The target was the bacterial nicotinamide-nucleotide amidohydrolase PncC.

Target sequence: MNILFEKIDFLIKELNAKTEKKIARILFNNSMTISVAESCTGGLISSRLTDIAGSSSYIKNNFVTYSNDAKINLLGVNPQTLEEHGAVSEECALEMAEGLYNKLNKDKSSSCDITLSITGIAGPGGATADKNVGLVYVAVKNKYSKKVKKFQINPKHCRKTMKLIFSQKALDFLFEFLQET

Starting minibinder sequence: SIADYKEQLQYSFEQLNDVDEEDLKRLIAITQDVIGQAERDIAQLEAKIAAGAAKDPNSPEVRRDRRILRELKEVLEVLRQILAKQRRLRAQ

Computed backbone of the complex, before any changes:
């Protein structure tokens, strides 16, 4: 039984690994670096990106800012943004990506070309009156621009499937961003 | 849980498209290996249930094992759907 579940975990990873390979090729060929600020995904985006051999050449600093205090203290998210819009918001996602970007590029000893952030409601709990399970915002930033995208995923997915879908949406959006730039 | 794995496999099935020939060959081999393991585990569980039911068909252990068996068969069906889709994609 345990061997079967290990094999299923491996198969799931391999079936879904296409996007991170495409991202890796672009980052490597253009000598670009990326850092990630996760929340609801718990490190799954970082895990998927680091599954690519040689990924240490383009991955720099990844944070799992799971609490509002972590978003404020580590990434410089404005406390008023969290009060007015909540952590799962366009505004918070943009501030997470921009805050990470500014943090890493303030000091010459560390630099980063692209930042990616994600905040959402993976469920089964965490819904509010106006925000359902499956709501997620993904933001990307480079030197010239920043973008954010909202997704609403079917709220009936279990937490593990929801995290998988969130990570895929984030990687797809990142890939789209890289192709435009 | 087994139901979580089933759902993740169903998602992966729905997203499966446009994979190059060499990756598809490798994925088919991995999928076949997982199916073989599932079939072995199901056979072992079927034998366990038969032995347990002969002693006490209504025991909590037999009931639990029958539920697990049903869930594993559902996972196996999704795995077989993945394999069939992979083979269809390869034939294109």
């Amino acid at each position: 039984m345990n061997i079967l579940f290990e094999k299923i975990d491996f198969l799931i990873k391999e079936l879904n690994a296409k996007t991170e390979k495409k991202i890796a090729r672009i980052l490597f060929n253009n000598s670009m670096t990326i850092s990630v600020a996760e929340s609801c995904t718990g490190g799954l985006i970082s895990s998927r990106l680091t599954d690519i051999a040689g990924s240490s050449s383009y991955i720099k600093n990844n944070f799992v800012t799971y609490s509002n205090d972590a978003k404020i203290n580590l990434l410089g998210v404005n406390p008023q943004t969290l009060e007015e819009h909540g952590a799962v918001s366009e505004e918070c996602a943009l501030e997470m990506a921009e805050g990470l970007y500014n943090k890493l590029n303030k000091d010459k000893s560390s630099s980063c070309d692209i930042t990616l952030s994600i905040t959402g409601i993976a469920g089964p709990g965490g819904a509010t009156a106006d925000k359902n399970v499956g709501l997620v915002y993904v933001a990307v930033k480079n030197k010239y621009s920043k973008k954010v995208k909202k997704f609403q995923i079917n709220p009936k997915h279990c937490r593990k499937t929801m995290k998988l879908i969130f990570s895929q949406k984030a990687l797809d959006f990142l890939f789209e961003f890289l192709q435009e730039t | 849980s087994i139901a979580d794995y089933k759902e993740q496999l169903q998602y992966s099935f729905e997203q499966l498209n446009d994979v190059d020939e060499e990756d598809l060959k490798r994925l088919i081999a991995i999928t076949q290996d997982v199916i073989g393991q599932a079939e072995r585990d199901i056979a072992q569980l079927e034998a366990k249930i038969a032995a347990g039911a002969a002693k006490d068909p209504n025991s909590p252990e037999v009931r639990r094992d029958r539920r697990i068996l049903r869930e594993l068969k559902e996972v196996l069906e999704v795995l077989r759907q993945i394999l069939a889709k992979q083979r269809r994609l390869r034939a294109q």

All structures and outcomes here were predicted by a model, so experiments might show different effects on binding.

The first mutant had glutamate in place of the binder's Asp20 and was about level by the score with the starting design, which remained the current lead. Neither acid made a lasting contact with the target from this loop position.

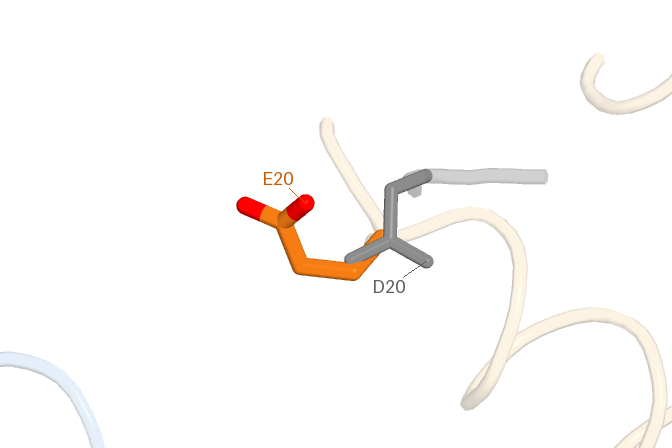
Glutamate (orange) in place of Asp20 (gray), with no target residue near enough to appear in the blue used for the target in close-ups. Only one of the repeated predictions is pictured each time, with dashes for its possible hydrogen bonds; the discussion ignores those that don't recur across predictions.

Methionine in place of Gln8, in the binder's first helix, was far superior by the score, and this mutant became the current lead. Glutamine had rested against the target's Ile12, Thr161 and Leu164; methionine kept the first two and exchanged Leu164 for Lys160. A flexible, nonpolar side chain probably suited these largely hydrocarbon surroundings better than an amide with no hydrogen bond to the target.

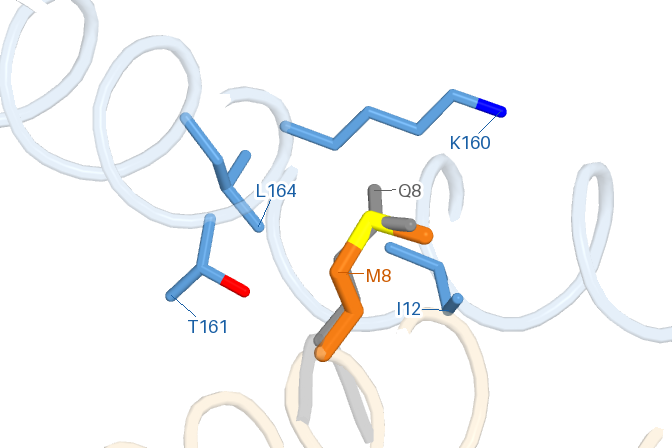
Methionine in place of Gln8, among the target's Ile12, Lys160, Thr161 and Leu164.

With tyrosine in place of Gln86 in the third helix, the mutant was inferior to the current lead by the score. Glutamine had only grazed the target's Leu15, whereas the ring lay against it, and the binder's Leu9 and Leu16 gained contacts with the target's Leu11 and Leu15, respectively. This added packing did not explain the decline.

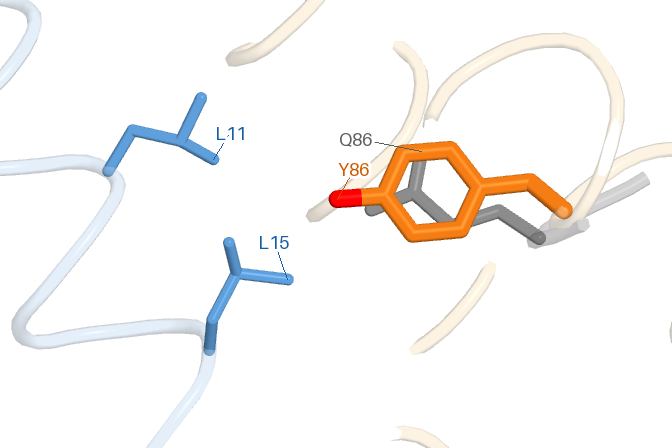
Tyrosine in place of Gln86, with the target's Leu11 and Leu15.

Leucine in place of Ile30, in the second helix, left the score essentially unchanged and was not kept. Both isomers touched the target's Phe10, Leu11 and Glu14. The binder's nearby Thr31 and Asp33 lost some packing, apparently at little cost.

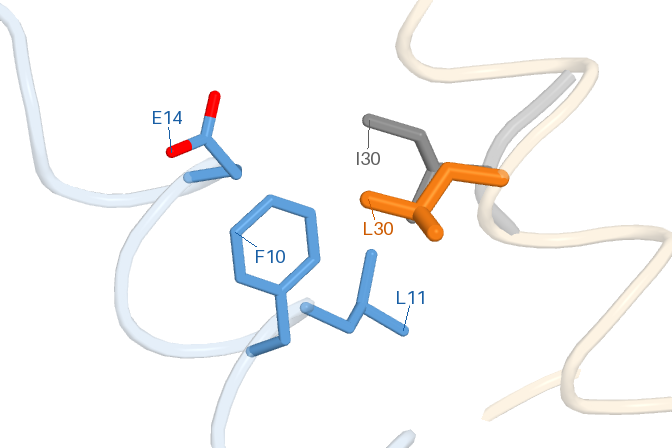
Leucine in place of Ile30, beside the target's Phe10, Leu11 and Glu14.

The mutant carrying methionine in place of Tyr11, in the first helix, was far inferior by the score. Tyrosine had covered the target's Leu164 and Ile165, but methionine reached only Ile165. The binder's Glu7 also lost its hydrogen bond to the backbone of the target's Cys158 and its packing against Cys158 and Thr161. The broad ring may have steadied this whole patch.

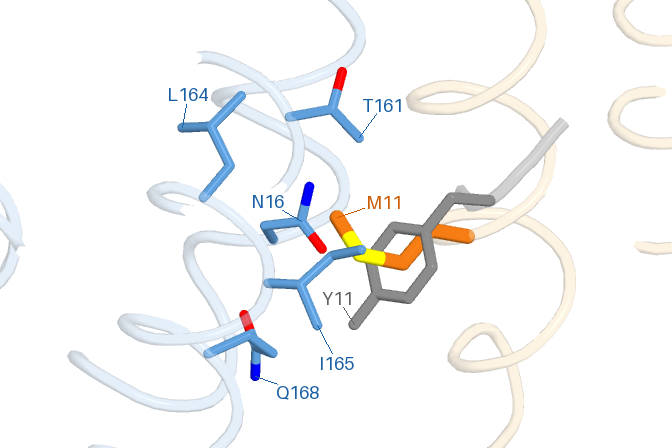
Methionine in place of Tyr11, with target residues including Thr161, Leu164 and Ile165.

Threonine in place of Ser12, the next residue along, proved far inferior by the score. Both side chains touched the target's Leu15, but only serine hydrogen-bonded to its Asn16, and the binder's Ile82 lost contact with Leu15. Although threonine retains a hydroxyl, its extra methyl may have kept that group from pointing at its partner.

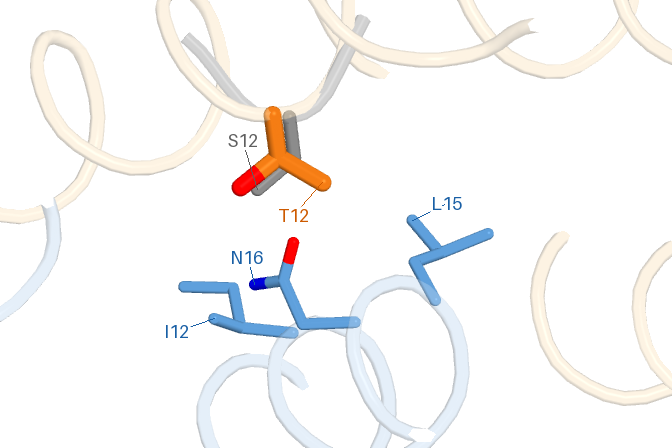
Threonine in place of Ser12, near the target's Ile12, Leu15 and Asn16.

Phenylalanine in place of Leu9, in the first helix, gave a mutant far inferior by the score. The ring kept leucine's contacts with the target's Ile8 and Ile12 and added Leu11 and Leu15. However, the binder's Glu7 stopped packing against the target's Cys158, and the binder's Asp18 lost a backbone hydrogen bond to the target's Lys18. Extra bulk here may have disturbed the fit farther away.

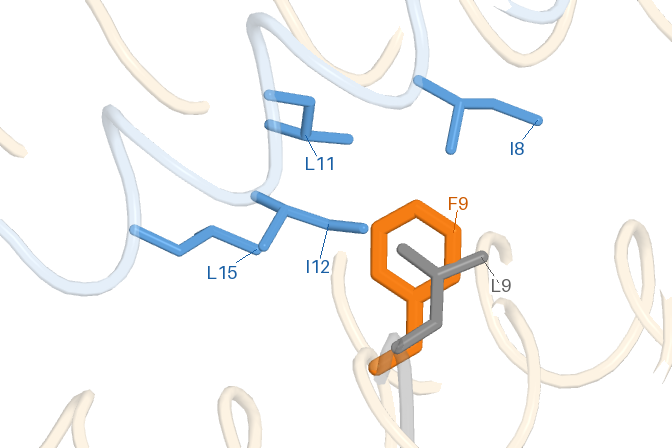
Phenylalanine in place of Leu9, facing the target's Ile8, Leu11, Ile12 and Leu15.

With glutamate in place of Gln37 in the second helix, the score hardly moved, and the current lead stood. Glutamate preserved the contacts with the target's Ile3, Leu4 and Lys7 and added a salt bridge to that lysine. The binder's Arg40 now also lay near Lys7, so repulsion between the positive charges may have offset the gain.

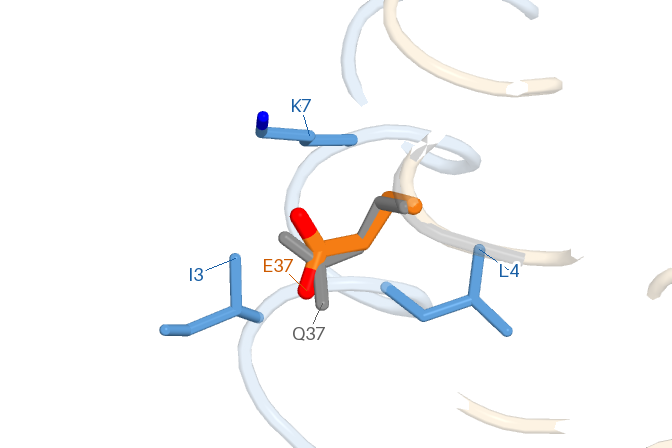
Glutamate in place of Gln37, alongside the target's Ile3, Leu4 and Lys7.

Histidine in place of the binder's loop residue Asn17 was comparable by the score and was not carried forward. Asparagine had hydrogen-bonded to the target's Lys18, and histidine did so through its backbone, which suggested that the particular side chain mattered little.

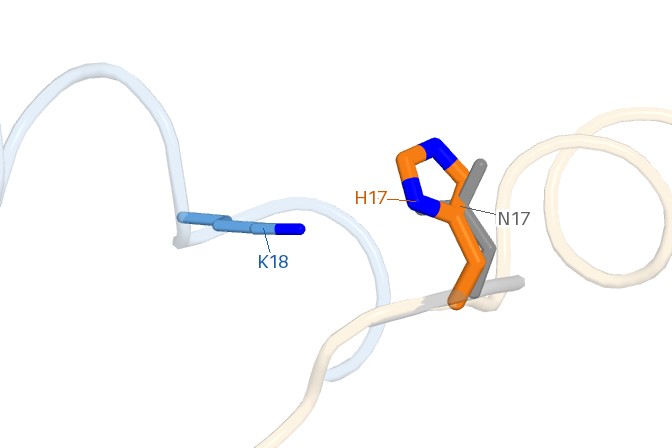
Histidine in place of Asn17, next to the target's Lys18.

The edit putting tyrosine in place of Glu7, in the first helix, was far inferior by the score. Glutamate had nestled against the target's His157, Cys158 and Thr161, hydrogen-bonding to His157, Thr161 and the Cys158 backbone. Tyrosine held no stable contact. The binder's Asp4 shifted to His157 and Thr161, while its Met8 and Tyr11 lost some packing. The site seemed to favor a compact hydrogen-bond acceptor over a large ring.

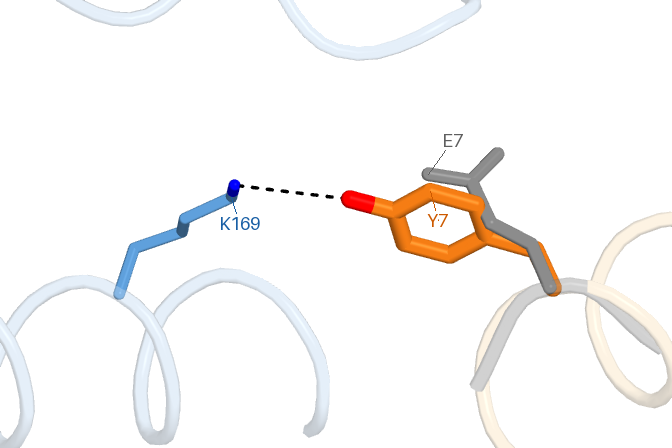
Tyrosine in place of Glu7, with the earlier binder overlaid on the new pose and the target's Lys169 drawn.

Glutamate in place of Val34, in the second helix, made the design far inferior by the score. Like valine, it touched the target's Lys7 and Leu11, but the binder's Ile30, Thr31 and Asp33 each lost packing. Holding a charge against leucine probably cost hydration, with no salt bridge to repay it.

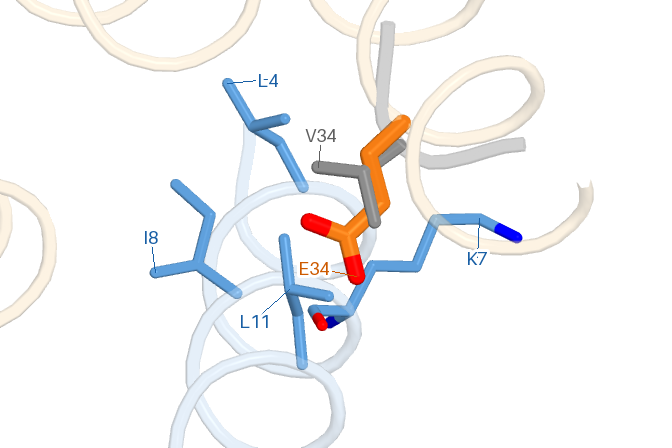
Glutamate in place of Val34, among the target's Leu4, Lys7, Ile8 and Leu11.

A mutant with lysine in place of Asp4, early in the first helix, was far inferior by the score. Both residues lay against the target's Cys158, so the contacts offered no explanation. The charge reversal was a possible cause, since positive charge is generally unfavorable near a helix's amino end.

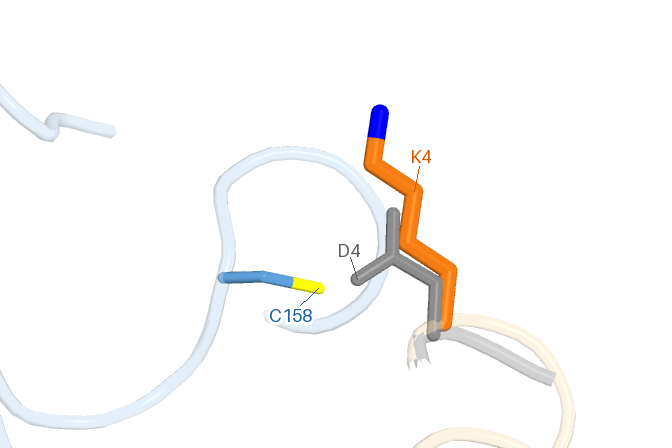
Lysine in place of Asp4, beside the target's Cys158.

Lysine in place of Leu79, in the third helix, came out far inferior by the score. Leucine had only brushed the target's Leu11, and lysine was similarly marginal to its Leu4 and Ile8. The binder's Asp18 traded a backbone hydrogen bond to the target's Lys18 for a salt bridge with its Lys22. These changes explained little; perhaps lysine disturbed the binder's own hydrophobic core.

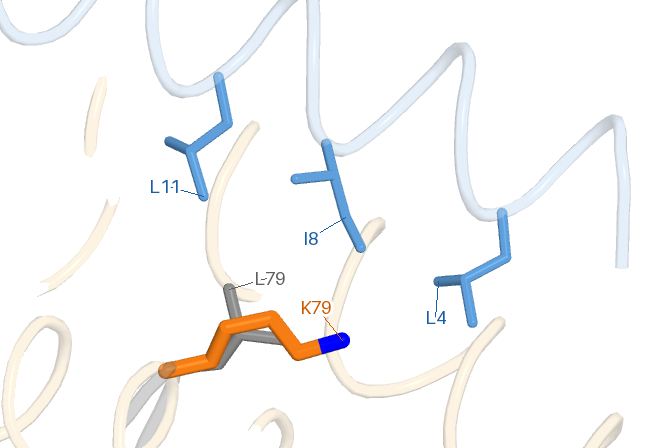
Lysine in place of Leu79, with the target's Leu4, Ile8 and Leu11.

Phenylalanine in place of Ile82, in the same helix, roughly matched the current lead by the score without replacing it. Isoleucine's contact with the target's Leu15 disappeared, but the binder's Phe13 and Gln15 engaged that residue instead. Such gains may have balanced the losses, which included a salt bridge from the binder's Asp23 to the target's Lys21.

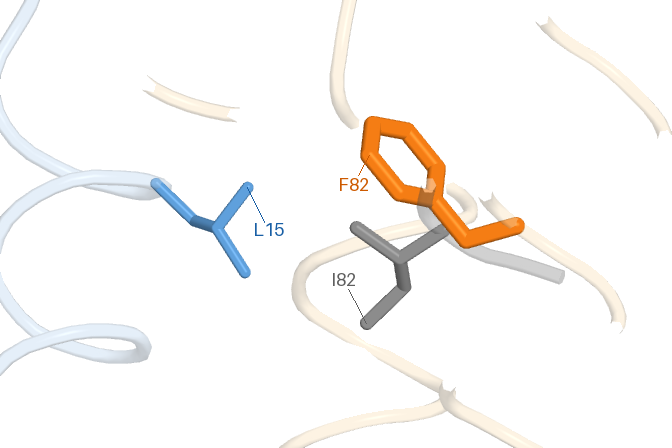
Phenylalanine in place of Ile82, with the target's Leu15.

Glutamate in place of Tyr5, in the first helix, made no real difference by the score and was set aside. Packing against the target's Phe5 and Ile8 survived, while a hydrogen bond to its Asp9 gave way to a close approach of like charges. A new salt bridge to the target's Lys160 plausibly compensated.

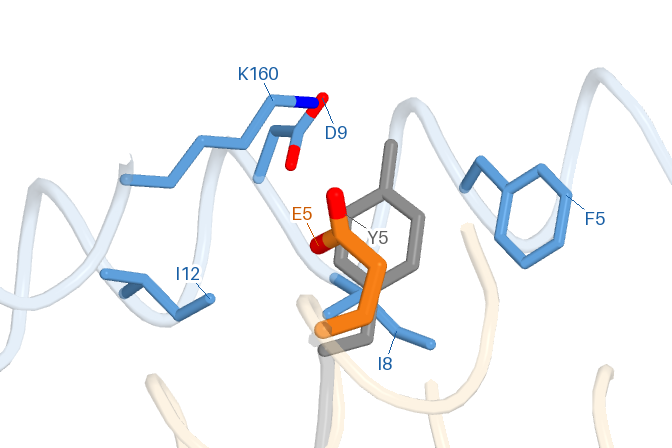
Glutamate in place of Tyr5, near the target's Phe5, Ile8, Asp9, Ile12 and Lys160.

With lysine in place of Ala38 in the second helix, the mutant was on a par by the score, and alanine stayed. Alanine had touched the target's Leu4; lysine hydrogen-bonded to that residue's backbone and reached the target's Ile8. Packing elsewhere was both gained and lost, apparently an even trade.

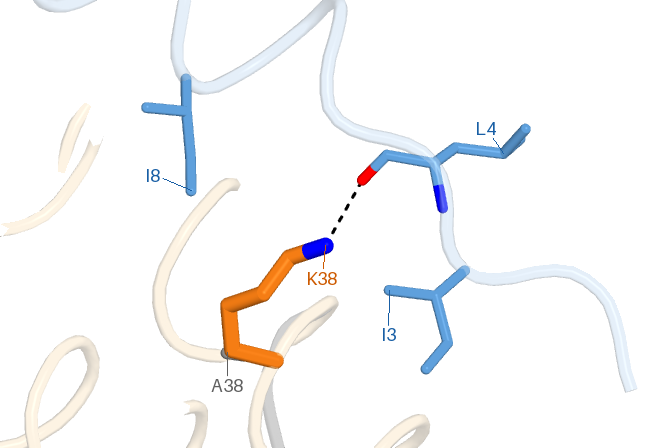
Lysine in place of Ala38, alongside the target's Ile3, Leu4 and Ile8.

Threonine in place of Leu72, in the third helix, was about equal by the score and was not adopted. Leucine had rested on the target's Met1, whereas threonine only skimmed Met1 and Leu4. The binder's Asp41 gained packing against Met1, possibly making up the difference.

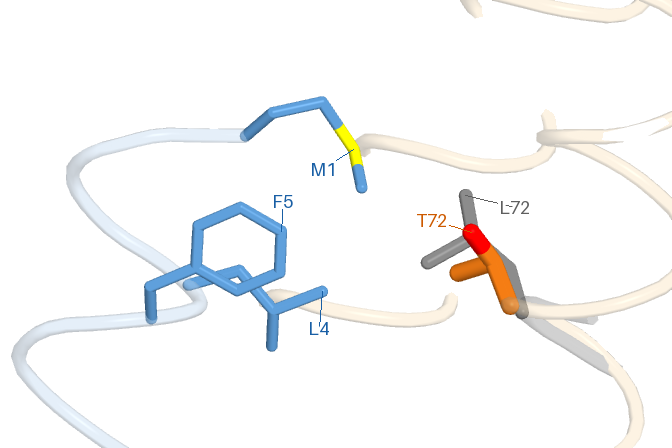
Threonine in place of Leu72, near the target's Met1, Leu4 and Phe5.

Aspartate in place of Glu7, in the first helix, was superior by the score, making this mutant the current lead. The shorter acid no longer packed against the target's His157 but kept the hydrogen bonds to His157, Thr161 and the Cys158 backbone. The backbone of the binder's Met8 also gained a hydrogen bond to Thr161. Unlike tyrosine, aspartate preserved the carboxylate, and its shorter reach may have let the helix settle closer.

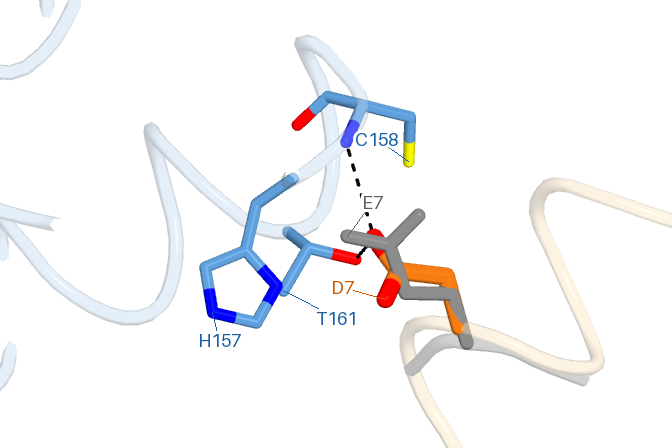
Aspartate in place of Glu7, with the target's His157, Cys158 and Thr161.

The best design overall carried methionine in place of Gln8 and aspartate in place of Glu7. It was far superior to the start by the score, and its interface was predicted with confidence.

Final sequence: SIADYKDMLQYSFEQLNDVDEEDLKRLIAITQDVIGQAERDIAQLEAKIAAGAAKDPNSPEVRRDRRILRELKEVLEVLRQILAKQRRLRAQ

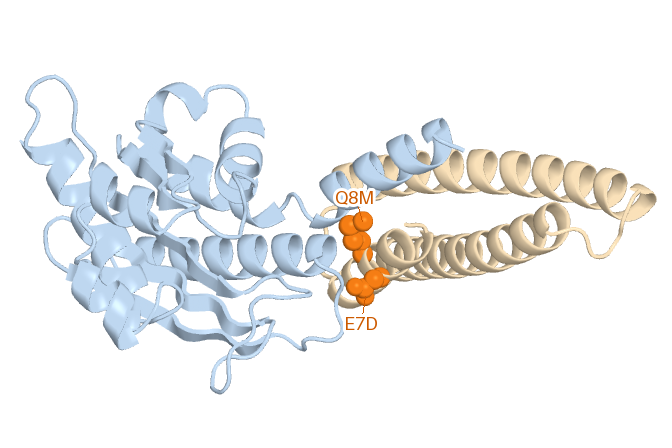
The final complex, with the target pale blue, the binder pale orange and the edited Asp7 and Met8 side chains as orange spheres.

The predictions favored a binder whose first helix joined the target's amino-terminal helix to the patch from His157 to Ile165. On the binder, that meant a short acid at position 7 for the hydrogen bonds around the target's Cys158, methionine at 8 against the target's Ile12, Lys160 and Thr161, and leucine at 9 against its Ile8 and Ile12. Tyrosine was preferred at 11 to cover the target's Leu164 and Ile165, serine at 12 to bond with its Asn16, and aspartate over lysine at 4. In the second helix, aliphatic side chains at 30 and 34 suited the surface around the target's Leu11.

The predictions disfavored aromatic bulk at binder positions 7, 9 and 86, loss of the ring at 11, branching at 12, an acid at 34, and lysine at 4 or 79. Positions 5, 17, 20, 30, 37, 38, 72 and 82 tolerated the one alternative tried at each. Extra contacts or salt bridges alone did not ensure better predicted binding, and the favored edits refined the local fit while preserving the hydrogen bonds already there.